# Reading the Surface of a DUF1642 Protein, One Binder Mutation at a Time

The target is a DUF1642 domain-containing protein from Clostridium; DUF marks a domain of unknown function. The sequence used here may be one domain of a longer protein.

Target sequence: MKKLKIDLELLVQSFSFNEDDLAKEYLDTYTGDIINIPSELDKVIQGEQDEEELEQWQRELLKDAYSVKNDEEERYILIPNTDETYNHNIMVSFTKEIVCSENLRDKLLNALNSNQPERNFKNILFEHEAELVKWEAYEEEKAEEYAANWLRKIDIELE

The site combines helices, strands and loops. One helix offers L10, Q13 and S14, and the loop after it carries F17, E19, D21 and L22. Strand residues E25, D33, I34 and N36 lie in the middle, and a further helix presents W57, L61 and D64. Greasy and aromatic patches therefore sit among many acidic residues.

The binder is an 81-residue minibinder that meets this surface mostly through its strands, with help from a loop around position 20 and the end of its second helix.

Starting design: MKTVYLQEGVYLVIKIYKKANGKPPYVIVYLVVDEDGKRSVGLLGYPYPPEEKIEEFVEELRKKDLEEIKKKIEELRKKRQ

A model of the two together, with the target as the first chain:
Amino acid sequence: MKKLKIDLELLVQSFSFNEDDLAKEYLDTYTGDIINIPSELDKVIQGEQDEEELEQWQRELLKDAYSVKNDEEERYILIPNTDETYNHNIMVSFTKEIVCSENLRDKLLNALNSNQPERNFKNILFEHEAELVKWEAYEEEKAEEYAANWLRKIDIELE
Amino acid sequence: MKTVYLQEGVYLVIKIYKKANGKPPYVIVYLVVDEDGKRSVGLLGYPYPPEEKIEEFVEELRKKDLEEIKKKIEELRKKRQ
């Protein structure tokens, strides 16, 4: 098992905020760095577009993009997204295990059974600031558990 | 600051990438509109210095209404590929 210093806060953020069509994020298993590769670099690294068409900040990321593209050693591992099932499950467990008010719990469960469960759940919590604080802490705790489990699956231990 | 709210359903997501081996840290900022379960996201940029440039983003974007912000996201996405 390899030991790495990893920015856990950024890793957790990358599980929960992910737009695959804008960028892909990788863990560099040699350094512990988290690397963002913007999608507009794809055509450049495939030789289909001139790098002169990129802005300076995009060109600065090309070194990372080529390193990922040319990786033959499983050095760079794509960071997964949490999916809707995961998000739904932690919202349900929060509602059942943490929310004390029966009236609020019923509202949240109804929201989670709606056609826009995440949005309706969050909208209700925004009007209940004390519970919103608890949810944010719960969400963070669950995301850290997810990160630890993912790192163990790829044989990495946090230093 | 990881999230900066601009108006209902409109916010910035700020990601800070600490670098290995002597490169300075970099910051990426995304503009998000969340409407009724549909999320539209545009990449605003790579601000440097981050504090001042993020404040400029916020000041400019708070002058815009929702339709102007949606148009900006479309423009940001069209600049990509």

Every structure and every verdict below was computed from modelled interfaces, not measured in a laboratory. Each design was compared with the parent sequence, meaning the best design up to that point.

## Strand 4 and the second helix

The first design combined L43E + R77W, and the calculation put it level with the parent sequence, which stayed in place. Binder L43, on strand 4, had packed on the target's W57. E43 still did, and also reached L22. On helix 2, R77 gave up a salt bridge with the target's D21, and W77 packed on L22 instead. The exchange of a charge pair for greasy contact may have roughly balanced out.

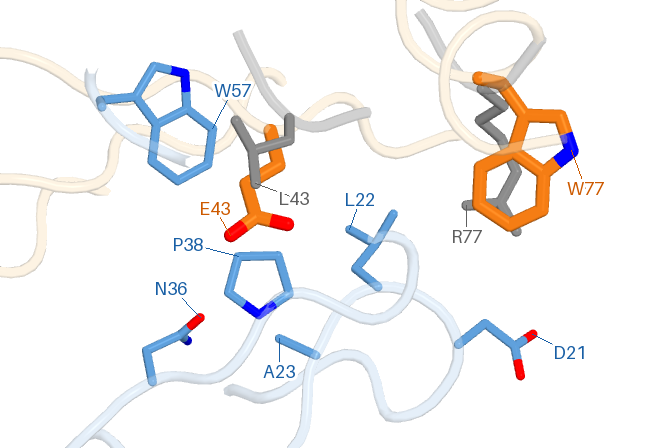
Binder mutations L43E and R77W near target residues D21, L22 and W57, with the old side chains in gray, the new ones in orange and the target's residues in blue. In every panel, a dashed line is a polar contact in that particular model; only those that persist from model to model count as bonds in the text.

The next design, G42Q + Y46E, was also predicted to be neutral, so the parent sequence was kept. Position 42 made only marginal contact with the target's L22 before and after. Y46 had packed on W57, whereas E46 sat near the target's E55, a pairing of like charges. That looks unfavorable on paper, yet the overall prediction hardly moved, and the contacts do not show what compensated.

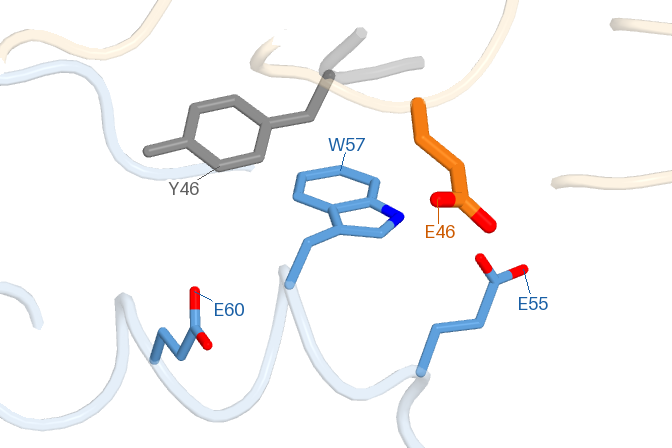
Binder mutation Y46E near target residues E55, W57 and E60.

## The loop at positions 19 to 21

K19R + N21S was superior by the score and became the new parent sequence. K19 had only grazed the target's D33; R19 packed on it and formed a salt bridge with D64. N21 had no steady partner, while S21 packed on T31 and hydrogen-bonded to D33 through both its backbone and its side chain. A positive residue and a small polar one plausibly suit this acidic edge, though the two mutations were not tested apart.

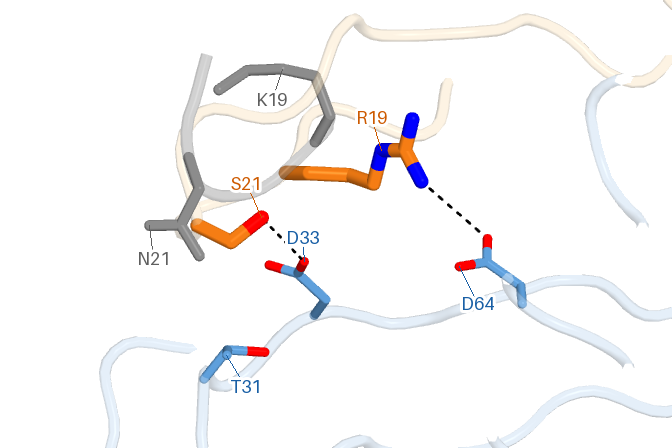
Binder mutations K19R and N21S near target residues T31, D33 and D64.

## Strand 4 and the loop beyond it

L43V + Y48I was predicted to be deleterious, and the parent sequence was retained. L43 now packed on the target's L22, P38 and W57, but the shorter V43 kept only W57. In the loop that follows, Y48 had packed on E60 and I48 found no steady partner. R19 also lost its salt bridge with D64. Less side chain on the greasy patch may have contributed, but the pair cannot be separated.

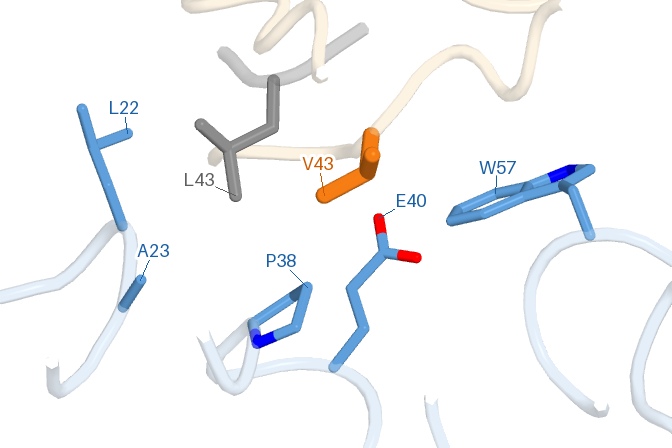
Binder mutation L43V near target residues L22, P38 and W57.

## Across strands 2 and 3

With K15R + Y30I, the modelled interface deteriorated greatly, and the design was set aside. R15, on strand 2, kept K15's hydrogen bond to the target's S14 and its salt bridge with E25. On strand 3, Y30 had packed on F17, E19 and L22 and hydrogen-bonded to N36; I30 held none of these. Isoleucine has neither an aromatic ring nor a hydroxyl, which may matter here, but the binder also settled into a different pose.

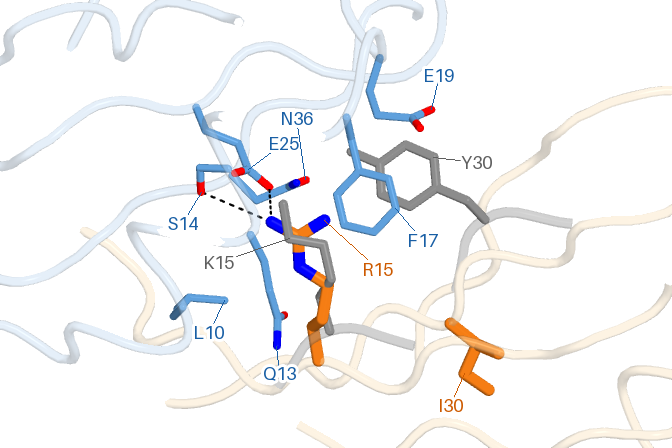
Binder mutations K15R and Y30I near target residues S14, F17, E25 and N36.

Y26Q + L44M made no real difference to the prediction, and the parent sequence stood. Y26, on strand 3, had packed on the target's L61 and hydrogen-bonded to the backbone of N36. Q26 kept the first contact and lost the second. L44 had no steady partner, and M44 only brushed W57. Keeping L61 covered may have been enough to hold the prediction steady.

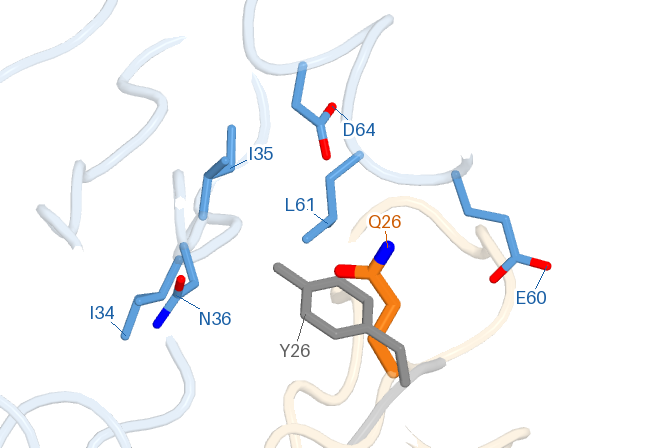
Binder mutation Y26Q near target residues N36 and L61.

K15H + I16V was strongly disfavored by the calculation and was not carried forward. K15 had packed on L10 and Q13, hydrogen-bonded to S14 and paired with the acidic E25. H15 kept L10 and gained a hydrogen bond to Q13, but lost the links to S14 and E25. Histidine is shorter than lysine and often uncharged, a plausible handicap beside a glutamate. I16 was marginal before and after its change to valine, and the binder's pose shifted.

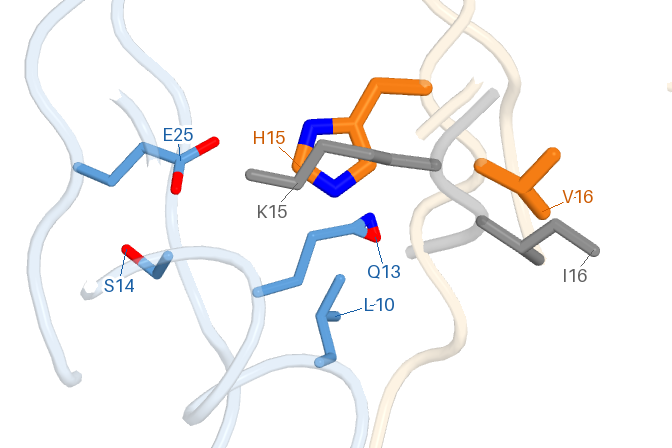
Binder mutations K15H and I16V near target residues L10, Q13, S14 and E25.

## Loop positions 51 and 64

E51D + K64M was predicted to be far more favorable than its parent and became the new parent sequence. Neither position touched the target before or after. Elsewhere, Y26 gained packing on W57, R39 on F17, and R77 a salt bridge with D21, while D34 lost one with R119. These gains fit the better prediction, but the contacts do not explain how the two mutations would cause them, or which one mattered.

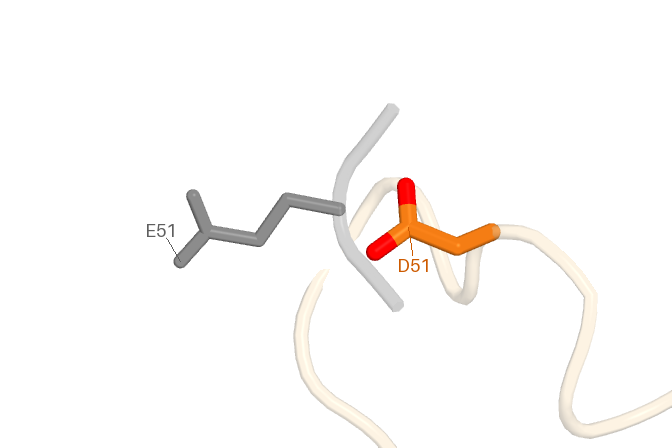
Binder mutation E51D, with the old binder laid onto the new pose and no target residue close enough to be drawn.

## Around W57, L61 and D64

K23P + Y26H was predicted to bind much more weakly, so the parent sequence remained. K23, in the loop, had a salt bridge with the target's D64; P23 packed on E60 instead. Y26 had covered N36, W57 and L61 and hydrogen-bonded to the backbone of N36, while H26 only skimmed L61. The design lost a charge pair and a large aromatic contact together, and either could plausibly weigh on the result.

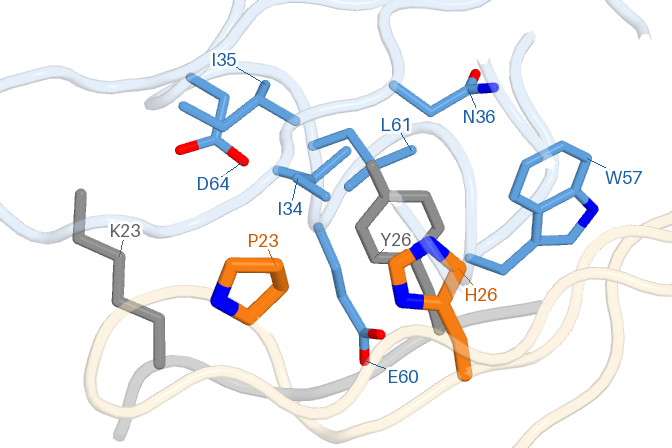
Binder mutations K23P and Y26H near target residues N36, W57, L61 and D64.

R19I + P47L was also far inferior by the score and was dropped. R19 had paired with both D33 and D64, whereas the uncharged I19 barely met D33. On strand 4, P47 had packed on W57 and L47 had no steady contact. The pose shifted, and S21 lost its packing on T31 and its backbone hydrogen bond to D33. Losing a positive charge between two aspartates is a likely part of the cost.

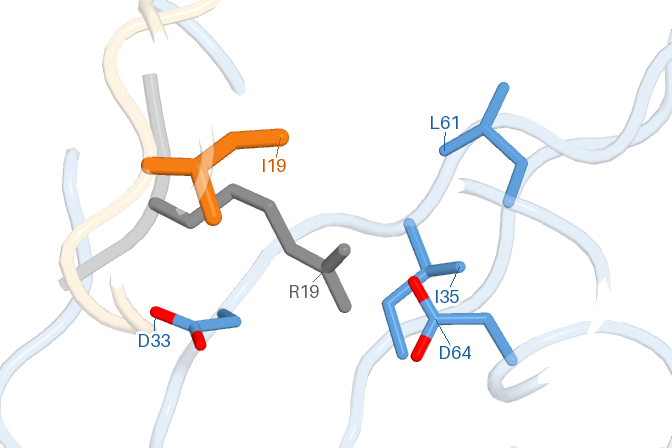
Binder mutation R19I near target residues D33 and D64.

## The loop again, with strand 4

For S21R + V41N, the prediction fell sharply, and the parent sequence was kept. S21's packing on T31 and its hydrogen bonds to D33 all vanished, and R21 made no steady contact despite its charge. V41, on strand 4, had packed on E19 and L22. N41 hydrogen-bonded to E19 but no longer packed on L22, perhaps because a polar side chain suits that greasy neighbor less well.

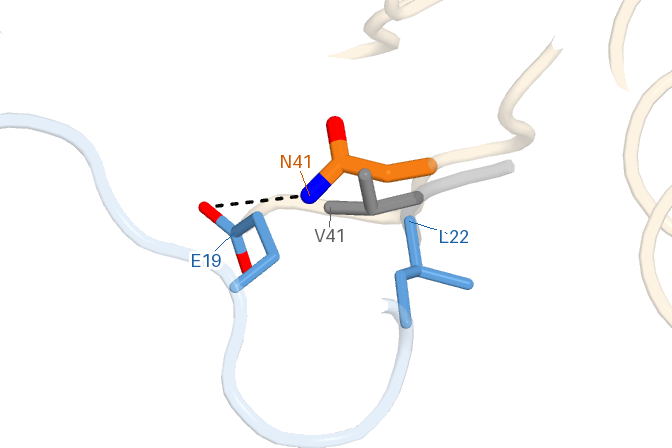
Binder mutation V41N near target residues E19 and L22.

A20P + Q81K left the modelled interface essentially unchanged, and the parent sequence stayed. A20 had made a backbone hydrogen bond to D33; P20 packed on G32 and D33 instead. At the far end of the chain, residue 81 kept its backbone hydrogen bond to the target's K43 as glutamine or lysine, which is reasonable for a contact that does not use the side chain.

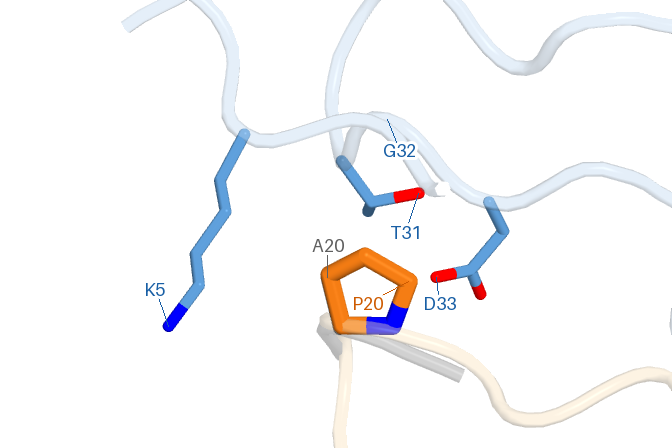
Binder mutation A20P near target residues T31, G32 and D33.

## Position 15 and its partners

K15S + Q81F was predicted to be severely deleterious and went no further. K15 had packed on L10, paired with E25 and hydrogen-bonded to S14 and the backbone of F17. S15 touched nothing steadily, as might be expected of a short, uncharged side chain. F81 gained wide packing on L41, W57, Q58 and L61, but this did not rescue the prediction.

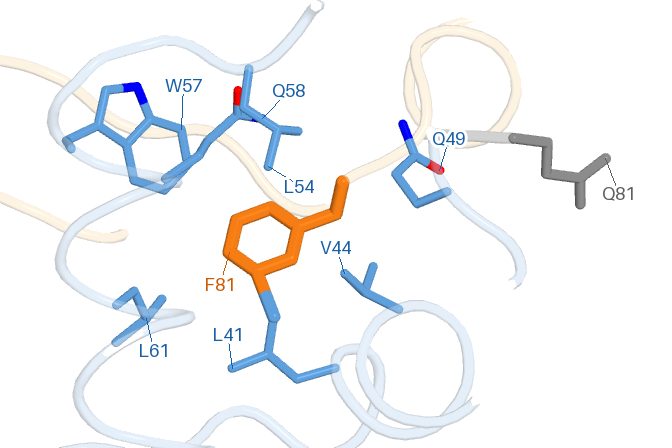
Binder mutation Q81F near target residues L41, W57, Q58 and L61, with the old binder laid onto the new pose.

I16T + I28V was disfavored by the calculation, and the parent sequence held. Position 16 only brushed L10 in either form. On strand 3, I28 had packed on N36 and W57, while the smaller V28 kept N36 alone. Y26 and P47 lost their packing on W57 as well, so thinner cover over that tryptophan is a plausible reason.

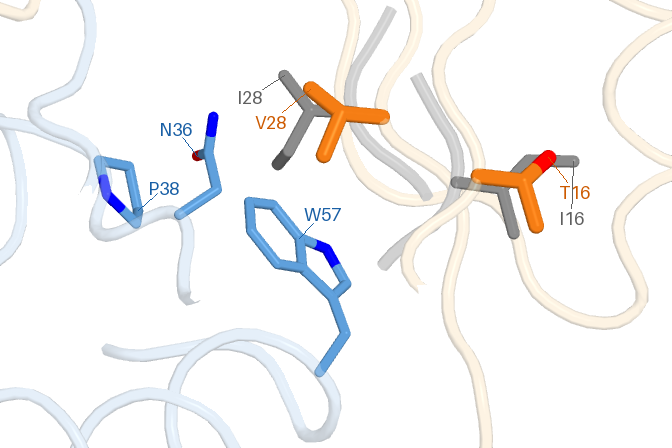
Binder mutations I28V and I16T near target residues N36 and W57.

K15S + Y26T was predicted to bind more weakly than the parent sequence, which again stayed. S15 picked up a hydrogen bond to Q13 but lost the salt bridge with E25. T26 still packed on L61, but not on N36 or W57, and its hydrogen bond to the backbone of N36 was gone. Both replacements were smaller than the originals, and the pose shifted, so the blame cannot be divided.

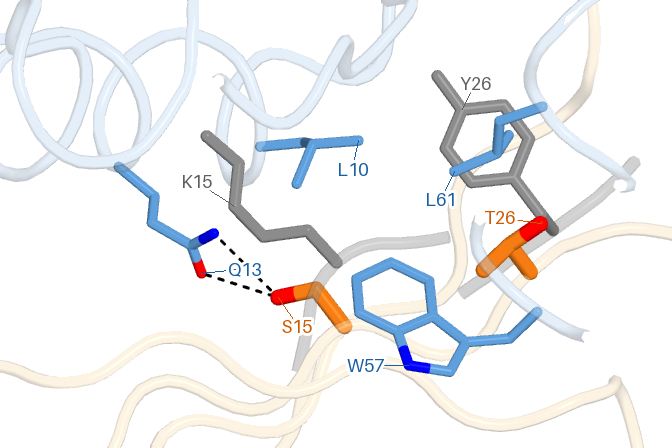
Binder mutations K15S and Y26T near target residues L10, Q13, W57 and L61, with the old binder laid onto the new pose.

S21N + G42R brought another large predicted loss and was not adopted. N21 barely met T31 and lost S21's hydrogen bonds to D33. R42 had no steady contact, where G42 had only grazed L22. The binder also shifted, and R39 no longer packed on F17. Asparagine's extra bulk may fit less well at position 21, although G42R could have contributed.

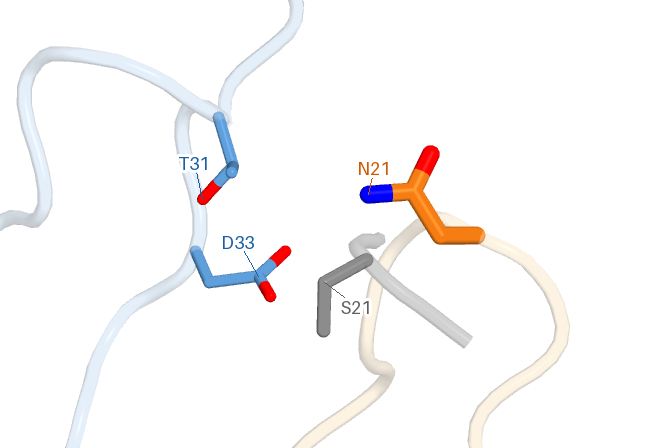
Binder mutation S21N near target residues T31 and D33.

## The final design

The best design overall is the one that added E51D + K64M to K19R + N21S. It is predicted to be far superior to the starting design.

Final design: MKTVYLQEGVYLVIKIYKRASGKPPYVIVYLVVDEDGKRSVGLLGYPYPPDEKIEEFVEELRKMDLEEIKKKIEELRKKRQ

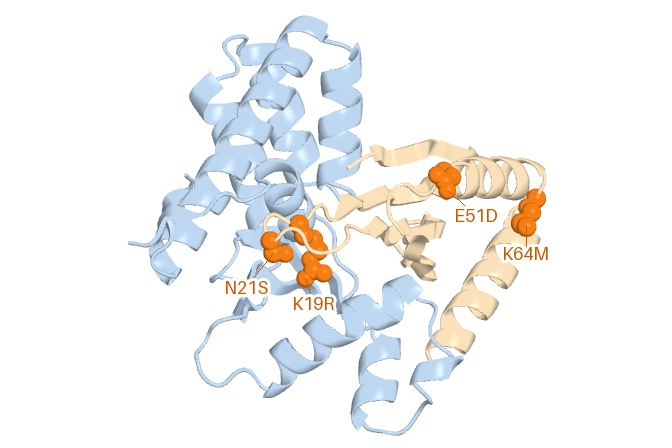
The whole final complex, with the target in pale blue, the binder in pale orange and the side chains that differ from the start as orange spheres.

## What this target wants from a binder

The predictions favor positive side chains facing the target's acidic residues. At position 15, lysine pairs with E25 and reaches S14; every design that replaced it scored worse, though always alongside a second mutation. R19, between D33 and D64, and K23, near D64, follow the same logic with the same caveat.

Position 21 favors a small polar residue. Serine meets T31 and D33, while designs with arginine or asparagine there fared far worse, again in pairs.

Strand 3 appears to want broad side chains: Y30 over F17 with a hydrogen bond to N36, I28 on N36 and W57, and Y26 across N36, W57 and L61. Position 26 is not absolute, since glutamine was tolerated in an earlier parent while histidine and threonine came in losing pairs. On strand 4, V41 and L43 cover L22, but the evidence at 43 is mixed: a design with glutamate held level and one with valine did worse.

The predictions advise against giving up charge near E25, D33 and D64, or trimming side chains around W57. Positions 20 and 81 accepted proline and lysine without penalty. The large gain that came with D51 and M64, far from the target, remains unexplained, a reminder that contacts alone do not account for every prediction.